# A nanobody against the strands of a PqqD family chaperone

A phenylalanine sits among leucines and a valine on the strands of the HPr-rel-A system PqqD family peptide chaperone from Sphingomonadales. This greasy patch, bordered by an aspartate and an arginine, was the site for a nanobody design.

Target sequence: MSGPRYVADAADSTLRVELDGLTALFHRPSGMTHLLAPPAPQILQVLANNPGDPSEIVSRLSQTFEVEGEEAILARLVELEASGLVWRADPGNANAEPRDRAA

Starting nanobody: QVQLVESGGGLVQAGGSLRLSCVVSGSISSPYIMGWYRQAPGKQRELVAAIDSFGDTVYVDSVKGRFTISKDNAKKTVYLQMNSLKPEDTADYFCNLVRFFITPGDVWGQGTQVTVSS

All structures and binding effects were computed by a model, and none was measured. Numbering is sequential along each chain, with no antibody scheme. Every mutation was in the nanobody, and each mutant was compared with the working design, the best so far, which changed only when a mutant beat it.

## F100R and F101Y

In CDR3, Phe100 lay against target Leu15, Val17, Ala24, Leu25, Phe26 and Thr33, while Phe101 touched target Leu15 and Phe26. Changing them to arginine and tyrosine was predicted to diminish binding sharply, and no reliable pose emerged. Burying a charge among greasy side chains was probably costly.

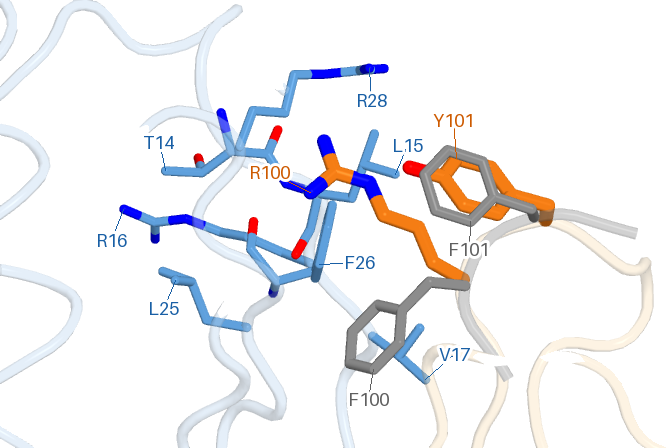
F100R and F101Y overlaid on the earlier pose near target Leu15, Val17 and Phe26, with old side chains gray, new ones orange and target residues blue. These views use one predicted model apiece and draw its polar contacts as dashes; a bond that most other predictions lack is treated as absent in the text.

## D52Q and F100L

This mutant replaced CDR2's Asp52, which hydrogen-bonded to target Thr33, and put leucine at 100. Predicted binding fell steeply, with no dependable placement. Leucine is hydrophobic but lacks a broad ring, and the hydrogen bond may also have suffered.

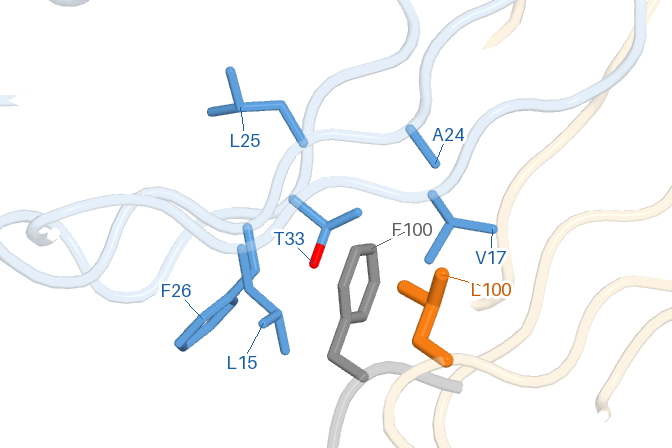
F100L beside target Leu15, Val17, Ala24 and Phe26.

## F54L and D106Q

Phe54 in CDR2 grazed target Gly31, and Asp106 in CDR3 rested on target Leu19. The mutations were predicted to boost binding, and this became the working design. Leu54 settled against target Met32, while Gln106 kept the Leu19 contact and hydrogen-bonded to the backbone of target Glu18. A longer, neutral side chain plausibly suited the acidic neighborhood of target Glu18 and Asp20, though either mutation could have supplied the gain.

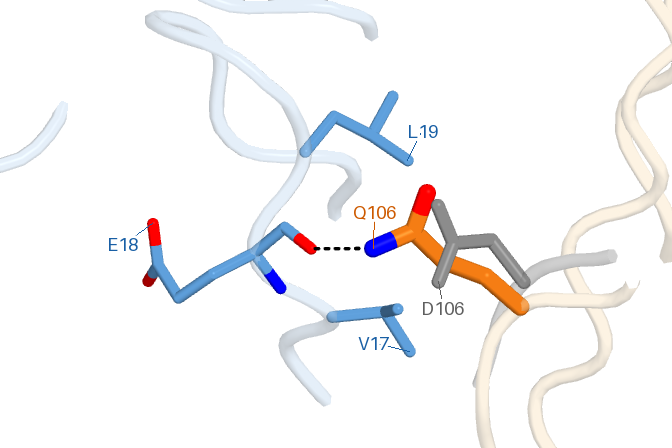
D106Q beside target Val17, Glu18 and Leu19.

## P31R and F100Y

Pro31 in CDR1 and Phe100 both leaned on target Phe26. Arginine and tyrosine in their places were predicted to diminish binding greatly, leaving the pose uncertain. Tyrosine preserves the ring, but its hydroxyl may have lacked room or a partner.

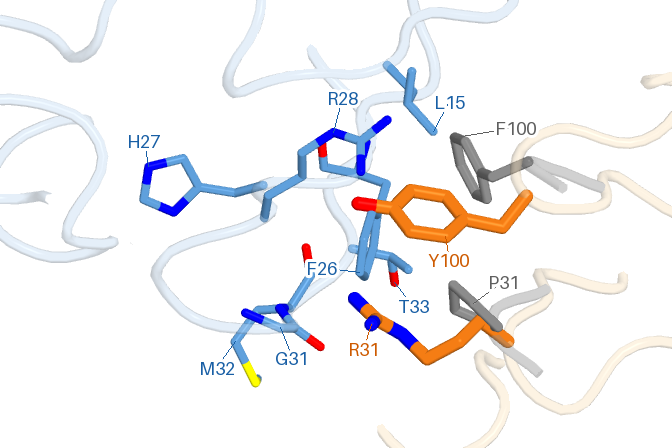
F100Y and P31R overlaid on the earlier pose near target Leu15, Phe26 and Thr33.

## P31R and G105P

Here arginine again replaced Pro31, and proline replaced CDR3's Gly105, which brushed target Val17. The model predicted a large loss of binding and could not place the nanobody with confidence. Removing one proline and adding another could have reshaped both loops.

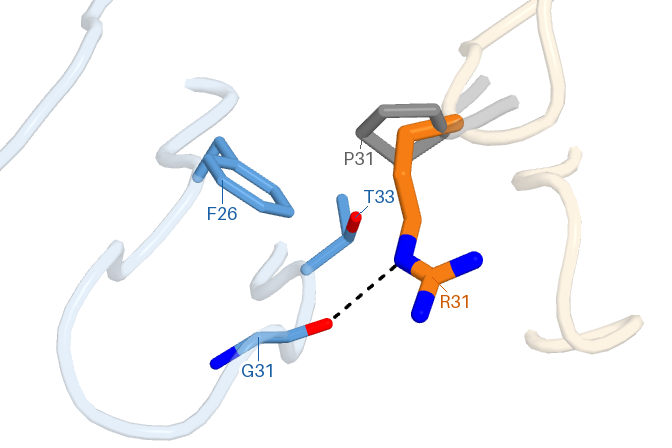
P31R near target Phe26, Gly31 and Thr33.

## I33T and G105R

The nanobody's Ile33, in CDR1, contacted target Thr33 and Leu35, and Gly105 skimmed target Val17. Threonine and arginine were predicted to diminish binding severely, with no convincing complex. Both brought polar groups toward largely nonpolar surface, a possible cause.

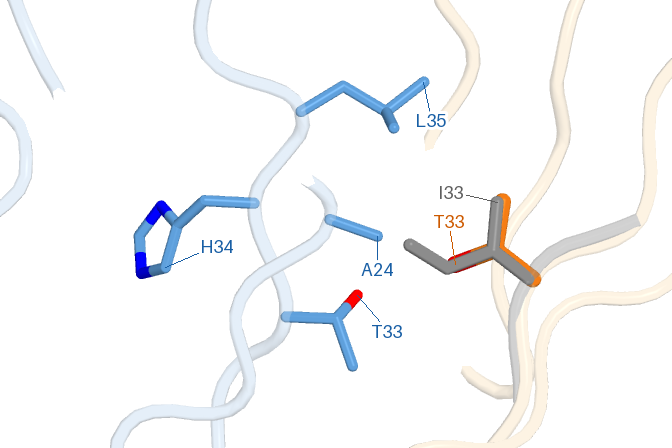
I33T overlaid on the earlier pose near target Ala24, Thr33 and Leu35.

## V98I and F100W

Val98 in CDR3 nestled against target Val17, Leu19 and Ala24, next to the Phe100 patch. Enlarging both residues led to much weaker predicted binding and an unresolved pose. The new side chains were still hydrophobic, so crowding seemed a likely explanation.

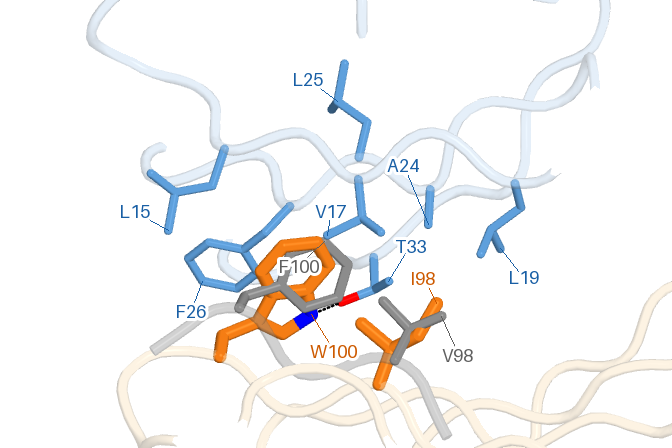
F100W and V98I beside target Leu15, Val17, Leu19, Ala24 and Phe26.

## P31G and F100D

The two rings meeting target Phe26, Pro31 and Phe100, became glycine and aspartate. This was predicted to diminish binding heavily, and no trustworthy arrangement appeared. Glycine offers no side chain, and aspartate would have to shed water to sit on a nonpolar patch.

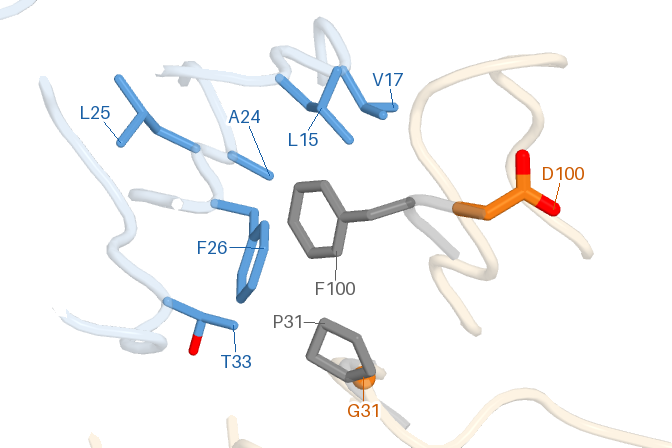
F100D and P31G overlaid on the earlier pose near target Leu15, Val17 and Phe26.

## L54I and N96G

Leu54 lay on target Met32, and Asn96 in CDR3 only just reached target Leu19. With isoleucine and glycine, predicted binding dropped a long way and the pose became unreliable. Such modest contacts did not explain the loss, though glycine may have loosened the base of CDR3.

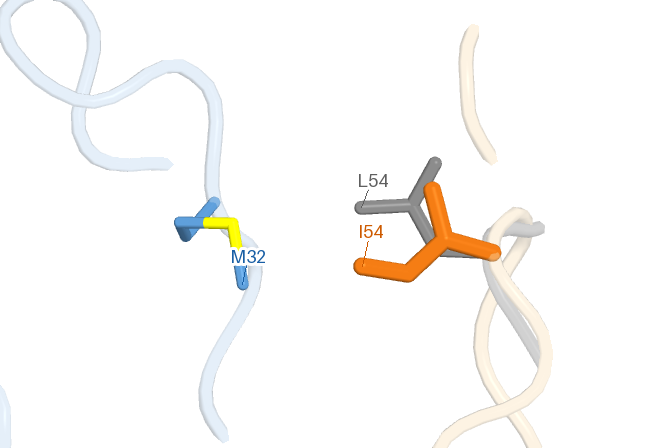
L54I overlaid on the earlier pose near target Met32.

## L54E and V98L

Glutamate replaced Leu54 at target Met32, and leucine replaced Val98 at target Val17, Leu19 and Ala24. Together they were predicted to diminish binding markedly, without a credible pose. Glutamate is a poor partner for methionine, and leucine, like isoleucine, may have overfilled the space at 98.

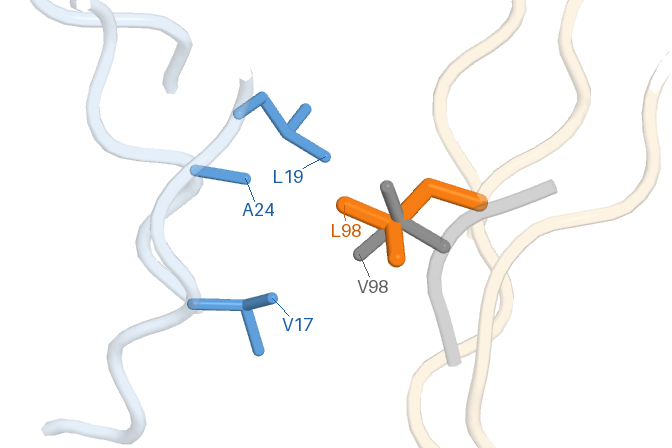
V98L beside target Val17, Leu19 and Ala24.

## F100L and G105T

Phe100 and Gly105 shared target Val17, the glycine only faintly. Swapping in leucine and threonine gave far poorer computed binding and no settled pose. This second loss with Leu100 suggested that greasiness alone could not stand in for the ring.

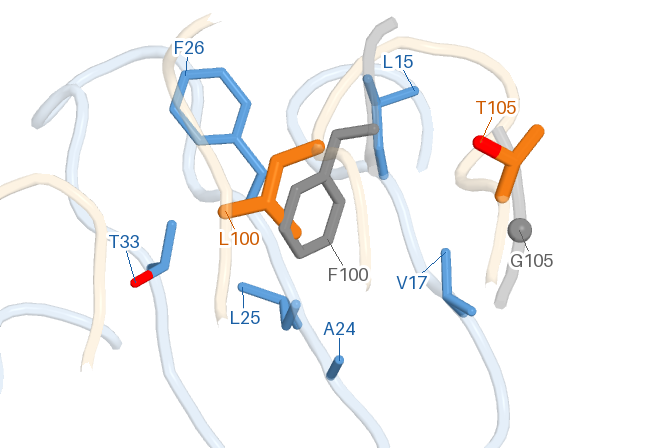
F100L and G105T overlaid on the earlier pose near target Leu15, Val17 and Phe26.

## P31V and F101R

Pro31 touched target Phe26, and Phe101 spanned target Leu15 and Phe26. Valine and arginine were predicted to diminish binding drastically, leaving the docking in doubt. Arg101 would have traded a nonpolar ring for a positive charge near target Arg28, which may have repelled it.

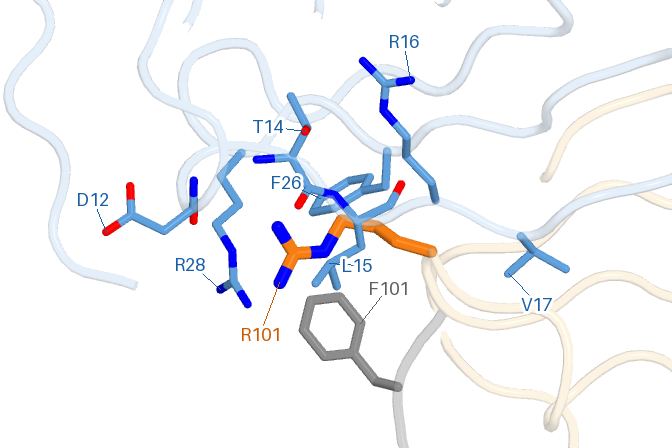
F101R overlaid on the earlier pose near target Leu15, Phe26 and Arg28.

## F100Y and G105L

Phe100, on the hydrophobic patch, gained a hydroxyl, and Gly105, at the fringe of target Val17, became leucine. A major drop in binding was predicted, with no firm placement. Tyr100 had now lost alongside two different partners, hinting that even a small polar addition fitted badly.

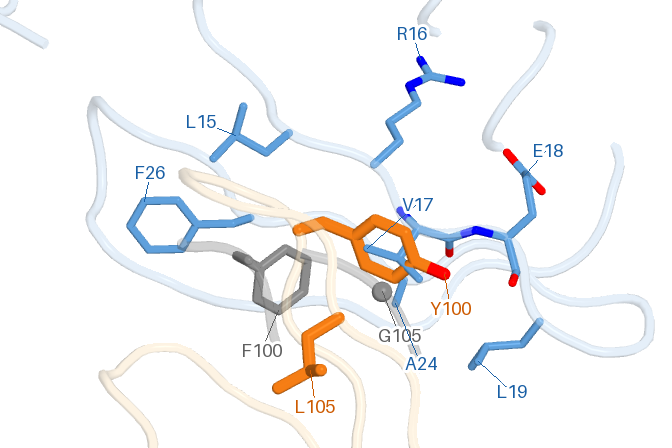
F100Y and G105L overlaid on the earlier pose near target Leu15, Val17 and Phe26.

## T103L and G105N

Thr103 in CDR3 had no lasting target contact, and Gly105 made only its glancing one with target Val17. Leucine and asparagine were predicted to boost binding, so both joined Leu54 and Gln106 in the working design. Asn105 pressed against target Val17, and Phe100 regained a contact with target Thr33 that had lapsed in the previous working design. Leu103 still had no steady partner. Asparagine tolerates many of the backbone shapes glycine adopts, so it may have added contact while preserving the loop, although its effect was not isolated.

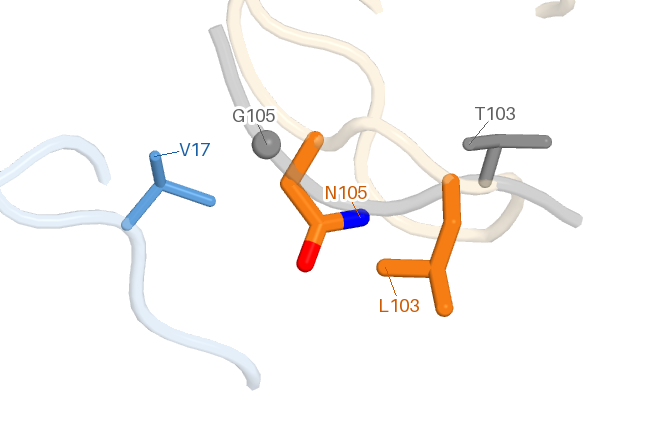
G105N and T103L, with target Val17.

## F100L and F101D

Phe100 covered the hydrophobic patch, and Phe101 now touched target Arg28 as well as Leu15 and Phe26. Leucine and aspartate were predicted to diminish binding profoundly, and no believable pose remained. Any attraction between Asp101 and target Arg28 apparently could not repay the loss of both rings.

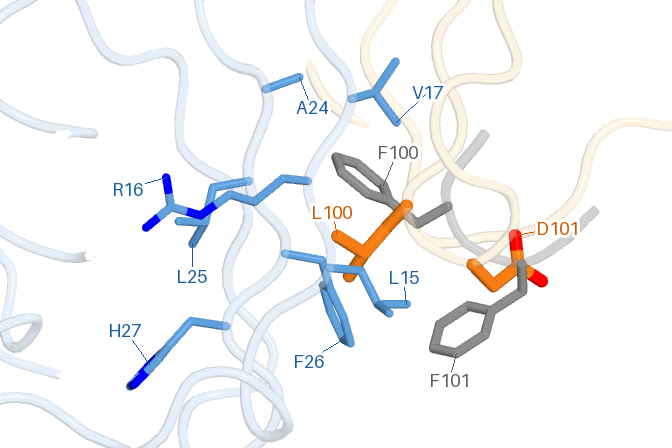
F100L and F101D overlaid on the earlier pose near target Leu15, Val17 and Phe26.

## F101L and N105D

Leucine replaced Phe101 at target Leu15, Phe26 and Arg28, and aspartate replaced Asn105 at target Val17. Predicted binding was much worse, though this time a pose could be examined. Leu101 merely brushed target Leu15, and Asp105 had no persistent contact.

The changes spread further. Framework Arg45 lost its salt bridge to target Asp20, and the nanobody's Asp52 lost its hydrogen bond to target Thr33. Framework Leu47 let go of target Leu35 and met Asp20, forming a backbone hydrogen bond, while the nanobody's Ile33 picked up target Ala24. A weaker CDR3 grip seemed to have let the whole nanobody shift.

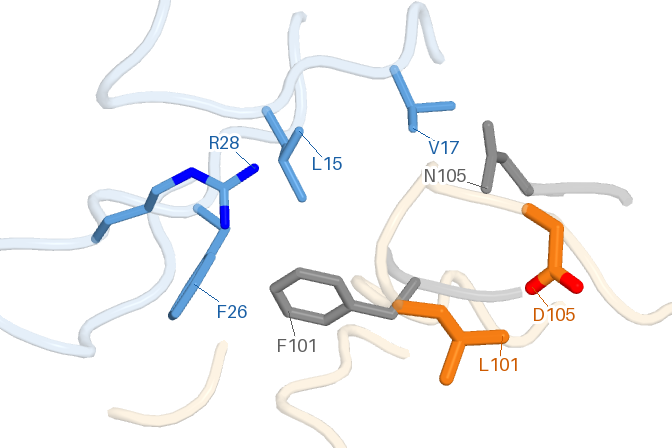
F101L and N105D beside target Leu15, Val17, Phe26 and Arg28.

## D56R and N105I

Asp56 in CDR2 lightly touched target Met32, and Asn105 sat on target Val17. Arginine and isoleucine were predicted to diminish binding strongly, with no secure pose. The contacts offered little explanation, but branched isoleucine may have strained a loop that accommodated glycine and asparagine.

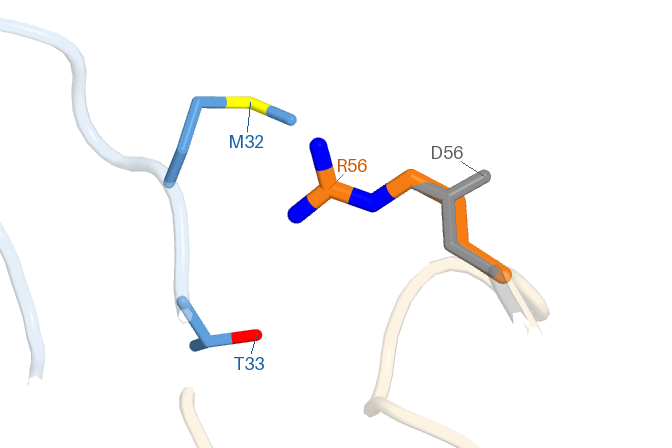
D56R overlaid on the earlier pose near target Met32 and Thr33.

## What this target wants

The best design carried F54L, T103L, G105N and D106Q. It was predicted to bind better than the starting nanobody, with moderate confidence in the modelled interface.

Final nanobody: QVQLVESGGGLVQAGGSLRLSCVVSGSISSPYIMGWYRQAPGKQRELVAAIDSLGDTVYVDSVKGRFTISKDNAKKTVYLQMNSLKPEDTADYFCNLVRFFILPNQVWGQGTQVTVSS

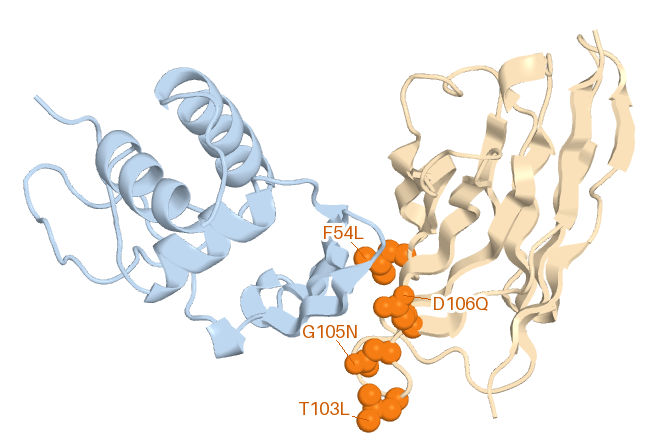
The final complex, with the target pale blue, the nanobody pale orange and the side chains that differ from the start as orange spheres.

The predictions favored a closely fitted hydrophobic center: phenylalanine at 100 across target Leu15, Val17, Ala24, Leu25 and Phe26, another at 101 beside target Leu15 and Phe26, and a compact valine at 98 against target Val17, Leu19 and Ala24. Around it, the nanobody's Pro31, Ile33, Leu47 and Leu54 covered target Phe26, Thr33, Leu22 with Leu35, and Met32, respectively.

At the rim, the favored design used neutral amides, with Asn105 on target Val17 and Gln106 bonded to the backbone of target Glu18. It also kept the Arg45 salt bridge to target Asp20 and the Asp52 hydrogen bond to target Thr33.

Because mutations came in pairs, individual preferences remained inferences. Still, the predictions argued against replacing either CDR3 phenylalanine, putting charge on the greasy strands, enlarging Val98 or removing Pro31. They favored keeping the center intact and adding contacts at its edges.